Substitutions in a minibinder against a putative pre-16S rRNA nuclease

The target was a bacterial putative pre-16S rRNA nuclease, or possibly one domain of it.

Target sequence: MKYLGIDFGTKRTGLAIAPDGRVAVLKETIRSQSQNATIKRVKEIVENDAIECIVVGHPLHLDSSHTEMTEQVERFVEKLRNHVSVPVQLFDERMTSEMAATLLRGVKDAERDQVAAQIVLQNFLDQLPKE

Starting minibinder sequence: DPEEDIGELFKSAIYYAEEGDKDMVQQTLDILVPFRELKEKVLANQGPTEDEKRVAGQISPKFFKILKEFISLLQEVIASGKKPKVLREFLQSQ

A model of the two together, with the target as the first chain:
Amino acid sequence: MKYLGIDFGTKRTGLAIAPDGRVAVLKETIRSQSQNATIKRVKEIVENDAIECIVVGHPLHLDSSHTEMTEQVERFVEKLRNHVSVPVQLFDERMTSEMAATLLRGVKDAERDQVAAQIVLQNFLDQLPKE
Amino acid sequence: DPEEDIGELFKSAIYYAEEGDKDMVQQTLDILVPFRELKEKVLANQGPTEDEKRVAGQISPKFFKILKEFISLLQEVIASGKKPKVLREFLQSQ
């Protein structure tokens, strides 16, 4: 099964792909403030790469608190589900913001977002049943 | 965990190197090099922040050696001096 991982942001959205359903790799970053433009690009990728499932990071803090970003992601997923024919799943994100903020300060935010998407997707794949 | 995150970046580098996607290979190198430079900055005591010291401290000396060697091999693969399979073979030997 081929997966697409999404780290949604209001200005930039990071993408990762698992072409063999086992190993997540970097894909691209969508730089747009428009949800419609982001969804359009995601739809193109789903079609072009024959994606069968979408995994979207659910940005819970380490203490599991609900935030405005959490609500924005949930709204994005709701809209995305209406525009794609493949399953869209939310996945609880455990990536440490300290590592990303410190390590990638000298690297553009677009690359940081792709790494975040890769980590989310790989963690999701690692939790899947083997059977 | 910085070592796990770097390990995932190794997987991206190998995937794109084996696919022959030079642009994506270069992108993975551009993401990996800052991790090496962060650890080097901290080890050299060249004005690292407390956050930089903390993150660098999560990269063991053994893993830092692996990171440096992988970056060197990746650069040689980009320059067409070595075949992509050397990357996978190196990690398997570690």

All structures and effects on binding described here were predicted by computer, and none was measured in a laboratory.

1. Y16F, in the binder's first helix, gave a mutant expected to be a far weaker binder than the starting design. Tyr16 had rested against the target's Val25 and Leu26 and hydrogen bonded to the Leu26 backbone. Phenylalanine lacks the hydroxyl for that bond, which may explain the result, but the mutant could not be placed reliably on the target, so its contacts were unknown. The starting design remained the current lead.

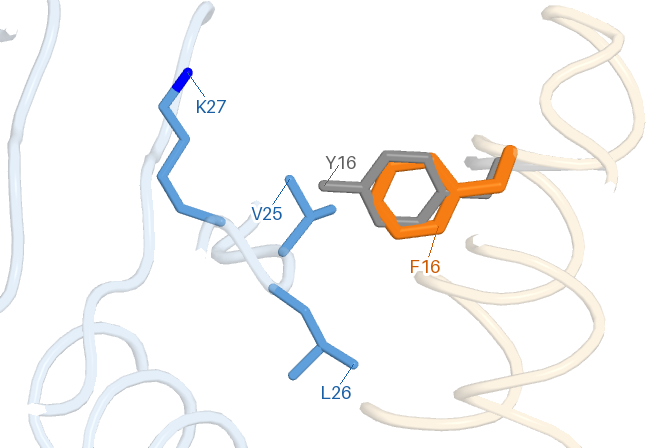
Y16F beside target Val25, Leu26 and Lys27, with the old side chain in gray, the new one in orange and target residues in blue. Here and below, any dashes link polar atoms that lie close in one sampled model; the text goes by what most predictions agree on, which may be fewer bonds.

2. With E8L, also in the first helix, the design was expected to be a much stronger binder. Glu8 had made a backbone hydrogen bond to the target's Gln118 and leaned on Gln122. Leu8 kept both contacts and also packed against Gln118, suggesting that a nonpolar side chain fitted better along the methylene groups of these two helical glutamines. The gain came even though binder Glu52 lost contact with target Thr102 and binder Arg54 lost its salt bridge to target Glu98. This mutant became the current lead.

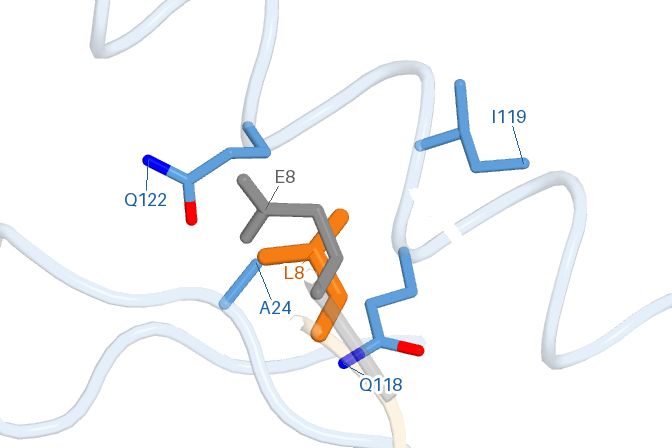
E8L with target Ala24, Gln118, Ile119 and Gln122.

3. L8S changed the same position again, and the result was expected to be a far weaker binder than the current lead. Ser8 preserved the backbone hydrogen bond to target Gln118 but no longer packed against either Gln118 or Gln122. Serine was probably too short and polar to cover that surface, and Leu8 stayed.

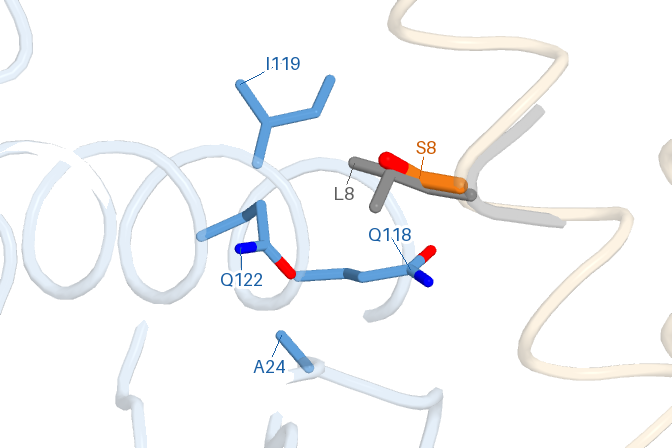
L8S among target residues Ala24, Gln118, Ile119 and Gln122.

4. The Y16K mutant was expected to be a weaker binder. Lys16 still hydrogen bonded to the backbone of target Leu26, but the tyrosine's packing against Val25 and Leu26 disappeared. Binder Asp51 also ended up near target Glu98, bringing two negative charges together. A flexible hydrogen bond donor apparently could not stand in for the aromatic ring, and the substitution was dropped.

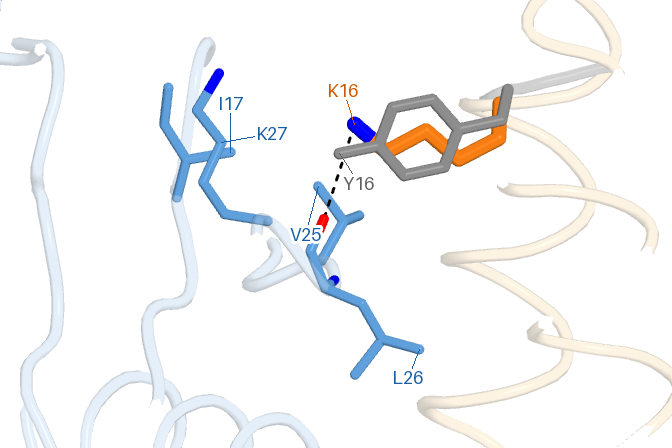
Y16K near target Ile17, Val25, Leu26 and Lys27.

5. Y16F, this time in the design carrying Leu8, was expected to make a weaker binder than the current lead. Phe16 stayed against target Leu26 but lost both the Val25 contact and the hydrogen bond to the Leu26 backbone. Together with the lysine mutant, this suggested that the target strand was best served by a ring and a hydrogen bonding group in one side chain. Tyr16 supplied both and was retained.

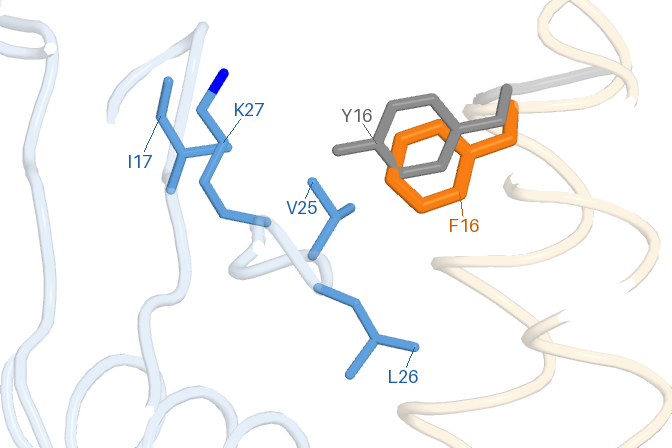
Y16F shown with target Ile17, Val25, Leu26 and Lys27.

6. For L8K, the expectation was a much weaker binder. Lys8 held the backbone hydrogen bond to target Gln118 and the contact with Gln122, but gave up leucine's packing against Gln118. A new hydrogen bond from binder Gln27 to target Gln114 did not make up the difference. Since glutamate and lysine both fared poorly here, leucine's advantage probably lay in its nonpolar, branched shape, and it was kept.

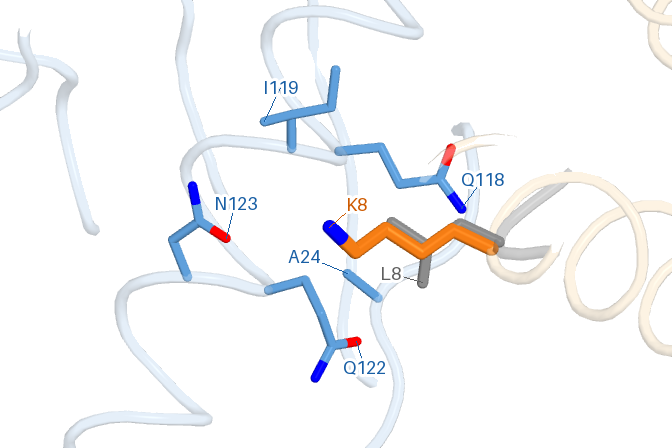
L8K alongside target Ala24, Gln118, Ile119, Gln122 and Asn123.

7. Q27E, in the binder's second helix, left the expected binding about the same. Gln27 had lain against target Glu111. Glu27 kept that contact and added a hydrogen bond to target Gln114, but it also put a negative charge close to that of Glu111. The two effects may have cancelled, and the current lead was unchanged.

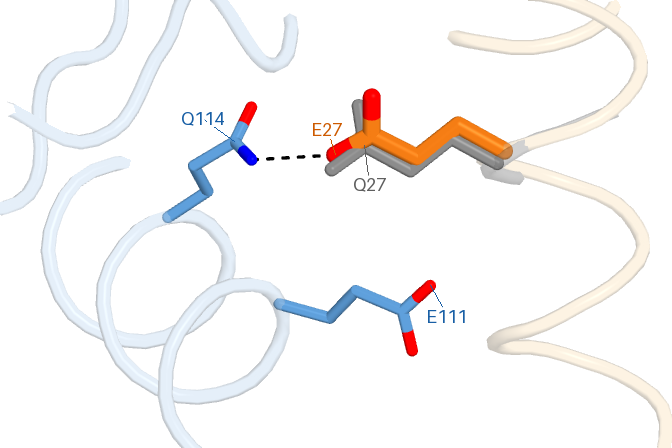
Q27E with target Glu111 and Gln114.

8. Shortening a second-helix side chain through I31V produced a mutant expected to be neither a stronger nor a weaker binder. Ile31 had touched the target's Val107, Glu111 and Val115, whereas Val31 reached only the first two. Packing of binder Ser12 against target Leu26 and of binder Gln27 against Glu111 also lapsed. The site seemed to tolerate one carbon fewer, but the substitution was not carried forward.

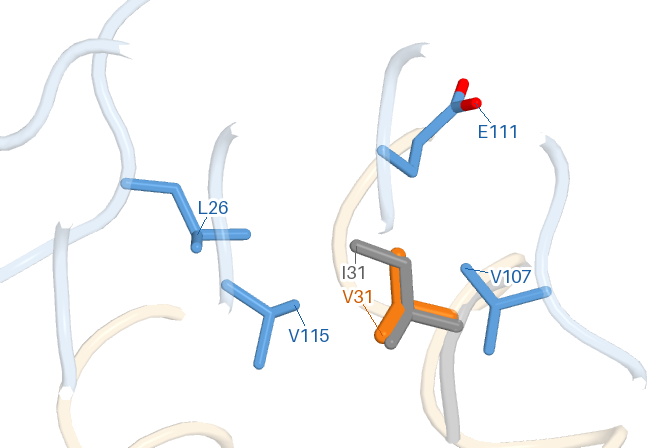
I31V near target Leu26, Val107, Glu111 and Val115.

9. E4R reversed a charge early in the first helix, and this mutant was expected to be a stronger binder. Glu4 had made no consistent contact with the target. Arg4 lay along target Gln122, hydrogen bonded to Asn123 and formed a salt bridge with Asp126, while binder Asp5 picked up a contact with target Met99. Arginine's long chain and positively charged tip plausibly suited this polar, acidic stretch of helix. The mutant, now carrying E4R and E8L, became the current lead.

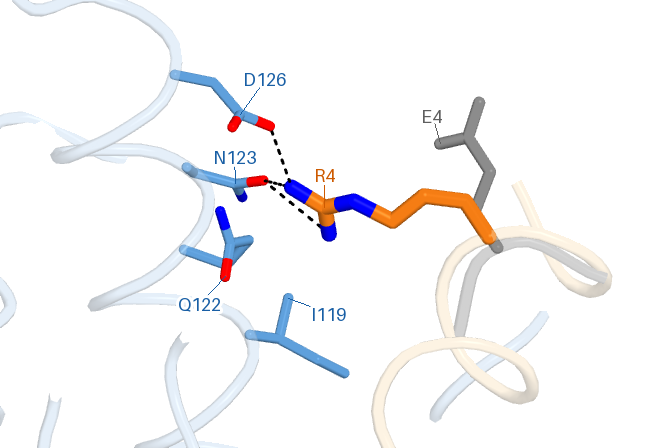
E4R beside target Ile119, Gln122, Asn123 and Asp126.

10. At the next position, D5I was expected to bind about as well as the current lead. Asp5 had contacted target Met99 and Ile119, and Ile5 exchanged Met99 for Leu103. Binder Phe35 gained a contact with target Val107, but Arg4 and Leu8 stopped packing against target Gln122 and Gln118, respectively. The extra hydrophobic bulk seemed only to redistribute contacts, so Asp5 stayed.

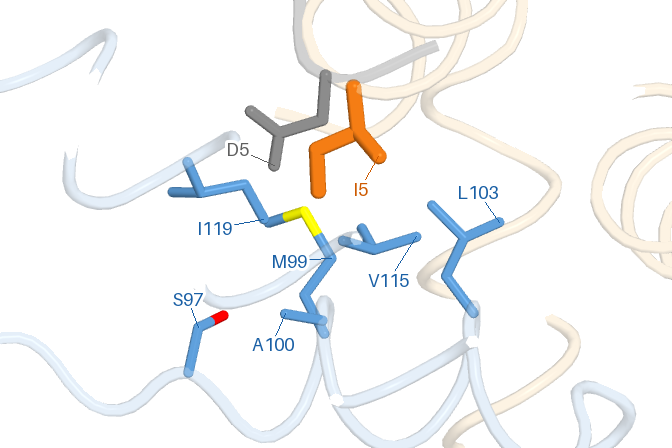
D5I with target Ser97, Met99, Ala100, Leu103, Val115 and Ile119.

11. Y15G removed a first-helix side chain altogether, giving what was expected to be a weaker binder. Tyr15 had covered the target's Pro19 and Val25, and Gly15 made no lasting contact. Nearby, binder Ser12 and Tyr16 lost their packing against target Leu26 and Val25, respectively. Farther off, binder Gln27 traded its contact with target Glu111 for a hydrogen bond to Gln114, and binder Glu52 paired with target Arg105. The missing ring was the likely cause, perhaps compounded by glycine's tendency to loosen helices. The current lead kept Tyr15.

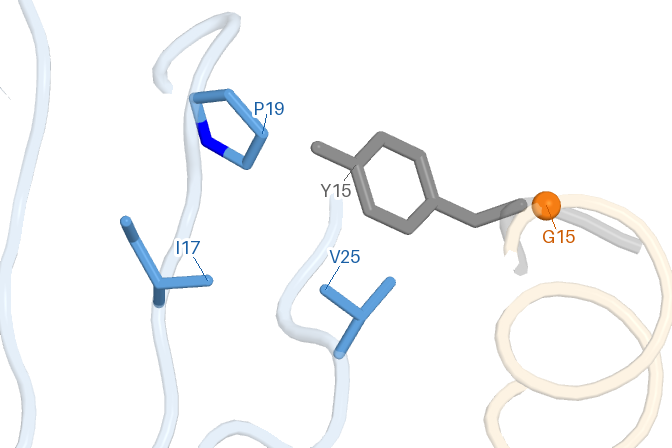
Y15G near target Ile17, Pro19 and Val25.

12. D1S, at the binder's amino terminus, made no appreciable difference to predicted binding. Asp1 had only grazed target Met99, and Ser1 had no persistent partner. There was probably little to gain or lose at this loose end, and the substitution was set aside.

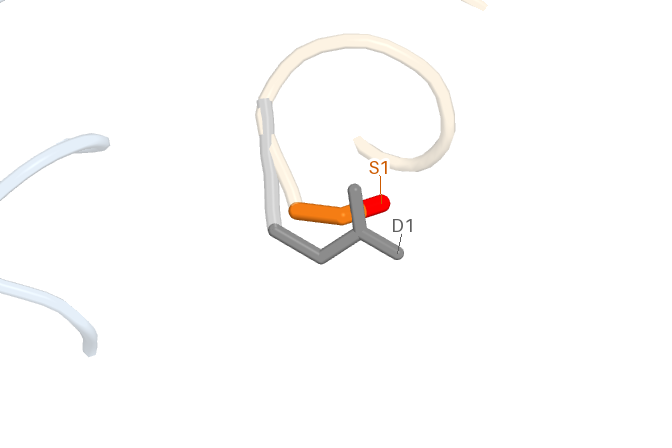
D1S, with no target residue near enough to be drawn.

13. When L8S was repeated with Arg4 present, the mutant was again expected to be a far weaker binder. Ser8 retained only the backbone hydrogen bond to target Gln118, losing the packing against Gln118 and Gln122. Binder Arg4 also came away from Gln122, and binder Asp5 from target Met99. The arginine evidently could not compensate, and Leu8, which was kept, may have helped to position it.

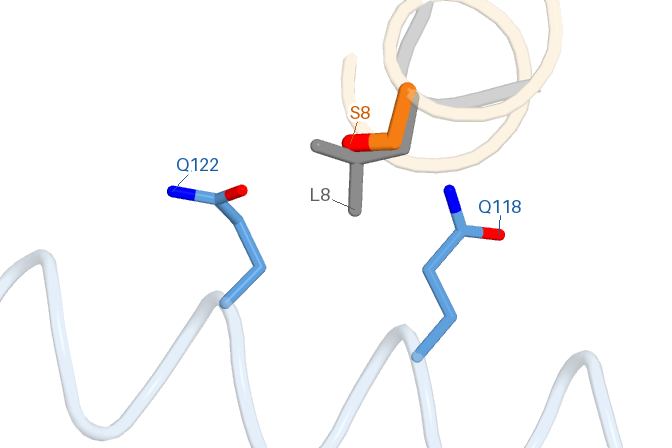
L8S beside target Gln118 and Gln122.

14. P2E, at the beginning of the first helix, was expected to yield a binder of similar strength. Glu2 rested on target Met99 just as Pro2 had, although binder Arg4 and Pro34 lost their respective contacts with target Gln122 and Val107. Touching Met99 did not appear to require the proline ring. The current lead stood.

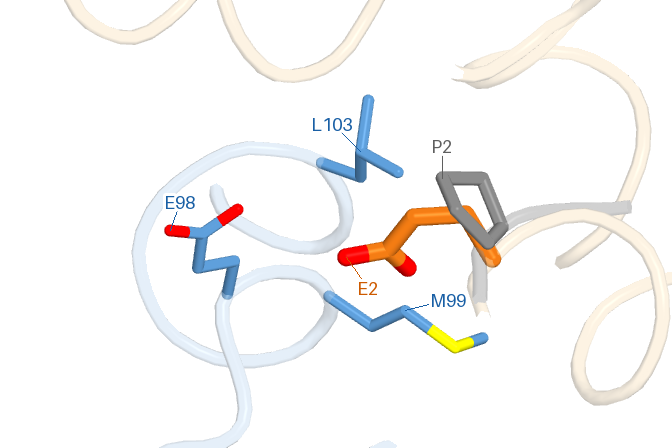
P2E with target Glu98, Met99 and Leu103.

15. The S12T mutant, altered midway along the first helix, was expected to be a comparable binder. Like serine, Thr12 packed against target Val25 and Leu26 and hydrogen bonded to both the Leu26 backbone and Gln118. Elsewhere, binder Asp5 gained a hydrogen bond to target Ser97 and binder Phe35 reached target Met99, while Tyr16 lost touch with Val25. Keeping the hydroxyl probably preserved what mattered, and with no clear gain Ser12 remained.

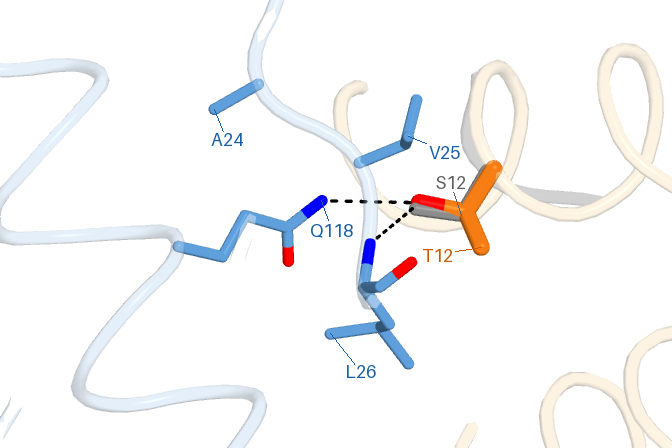
S12T among target Ala24, Val25, Leu26 and Gln118.

16. F35I, in the second helix, was expected to give a stronger binder. Phe35 had packed against target Leu103 and Leu104, while Ile35 touched only Leu103, so the local contacts did not explain the gain. Elsewhere, binder Thr49 formed a hydrogen bond and Glu52 a salt bridge with target Arg105, and binder Gln58 met target Met99 as Asp5 left it. The smaller side chain may have let the third helix and its preceding loop settle better against the target. The substitution was kept.

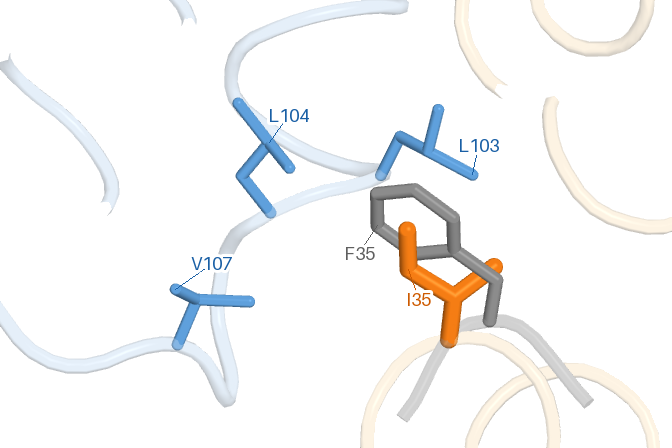
F35I near target Leu103, Leu104 and Val107.

The best design of the series carried E4R, E8L and F35I. It was expected to be a far stronger binder than the starting design, and its interface was predicted with confidence.

Final sequence: DPERDIGLLFKSAIYYAEEGDKDMVQQTLDILVPIRELKEKVLANQGPTEDEKRVAGQISPKFFKILKEFISLLQEVIASGKKPKVLREFLQSQ

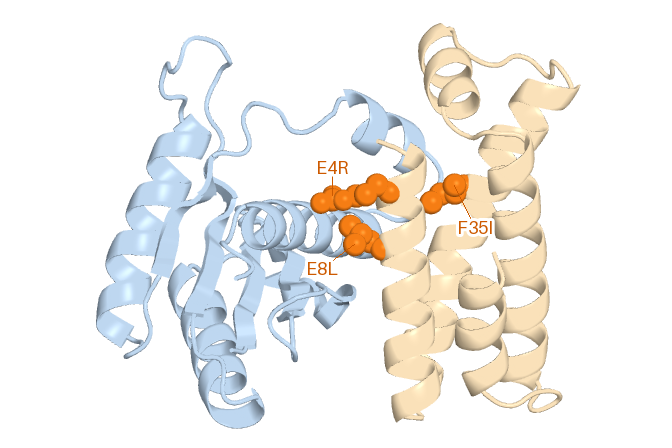
The whole final complex, with the target in pale blue, the binder in pale orange and the side chains changed by E4R, E8L and F35I as orange spheres.

For this target, the predictions favored a first helix that bridged the target's Val25 and Leu26 strand and its helix running through Gln118 to Asp126. Binder position 8 did best with a nonpolar leucine against target Gln118 and Gln122, and position 4 with an arginine reaching target Asn123 and Asp126. Along the strand, the preferred binder residues were tyrosine at 16, for both its ring and its hydroxyl, tyrosine at 15 to cover target Pro19 and Val25, and either serine or threonine at 12. In the second helix, isoleucine was favored over phenylalanine at position 35, beside target Leu103, and isoleucine or valine served at 31.

The substitutions tried at binder positions 1, 2, 5 and 27 made little predicted difference. What the predictions argued against was a small polar or a charged side chain at position 8, glycine at 15, and the loss of either the ring or the hydroxyl at 16.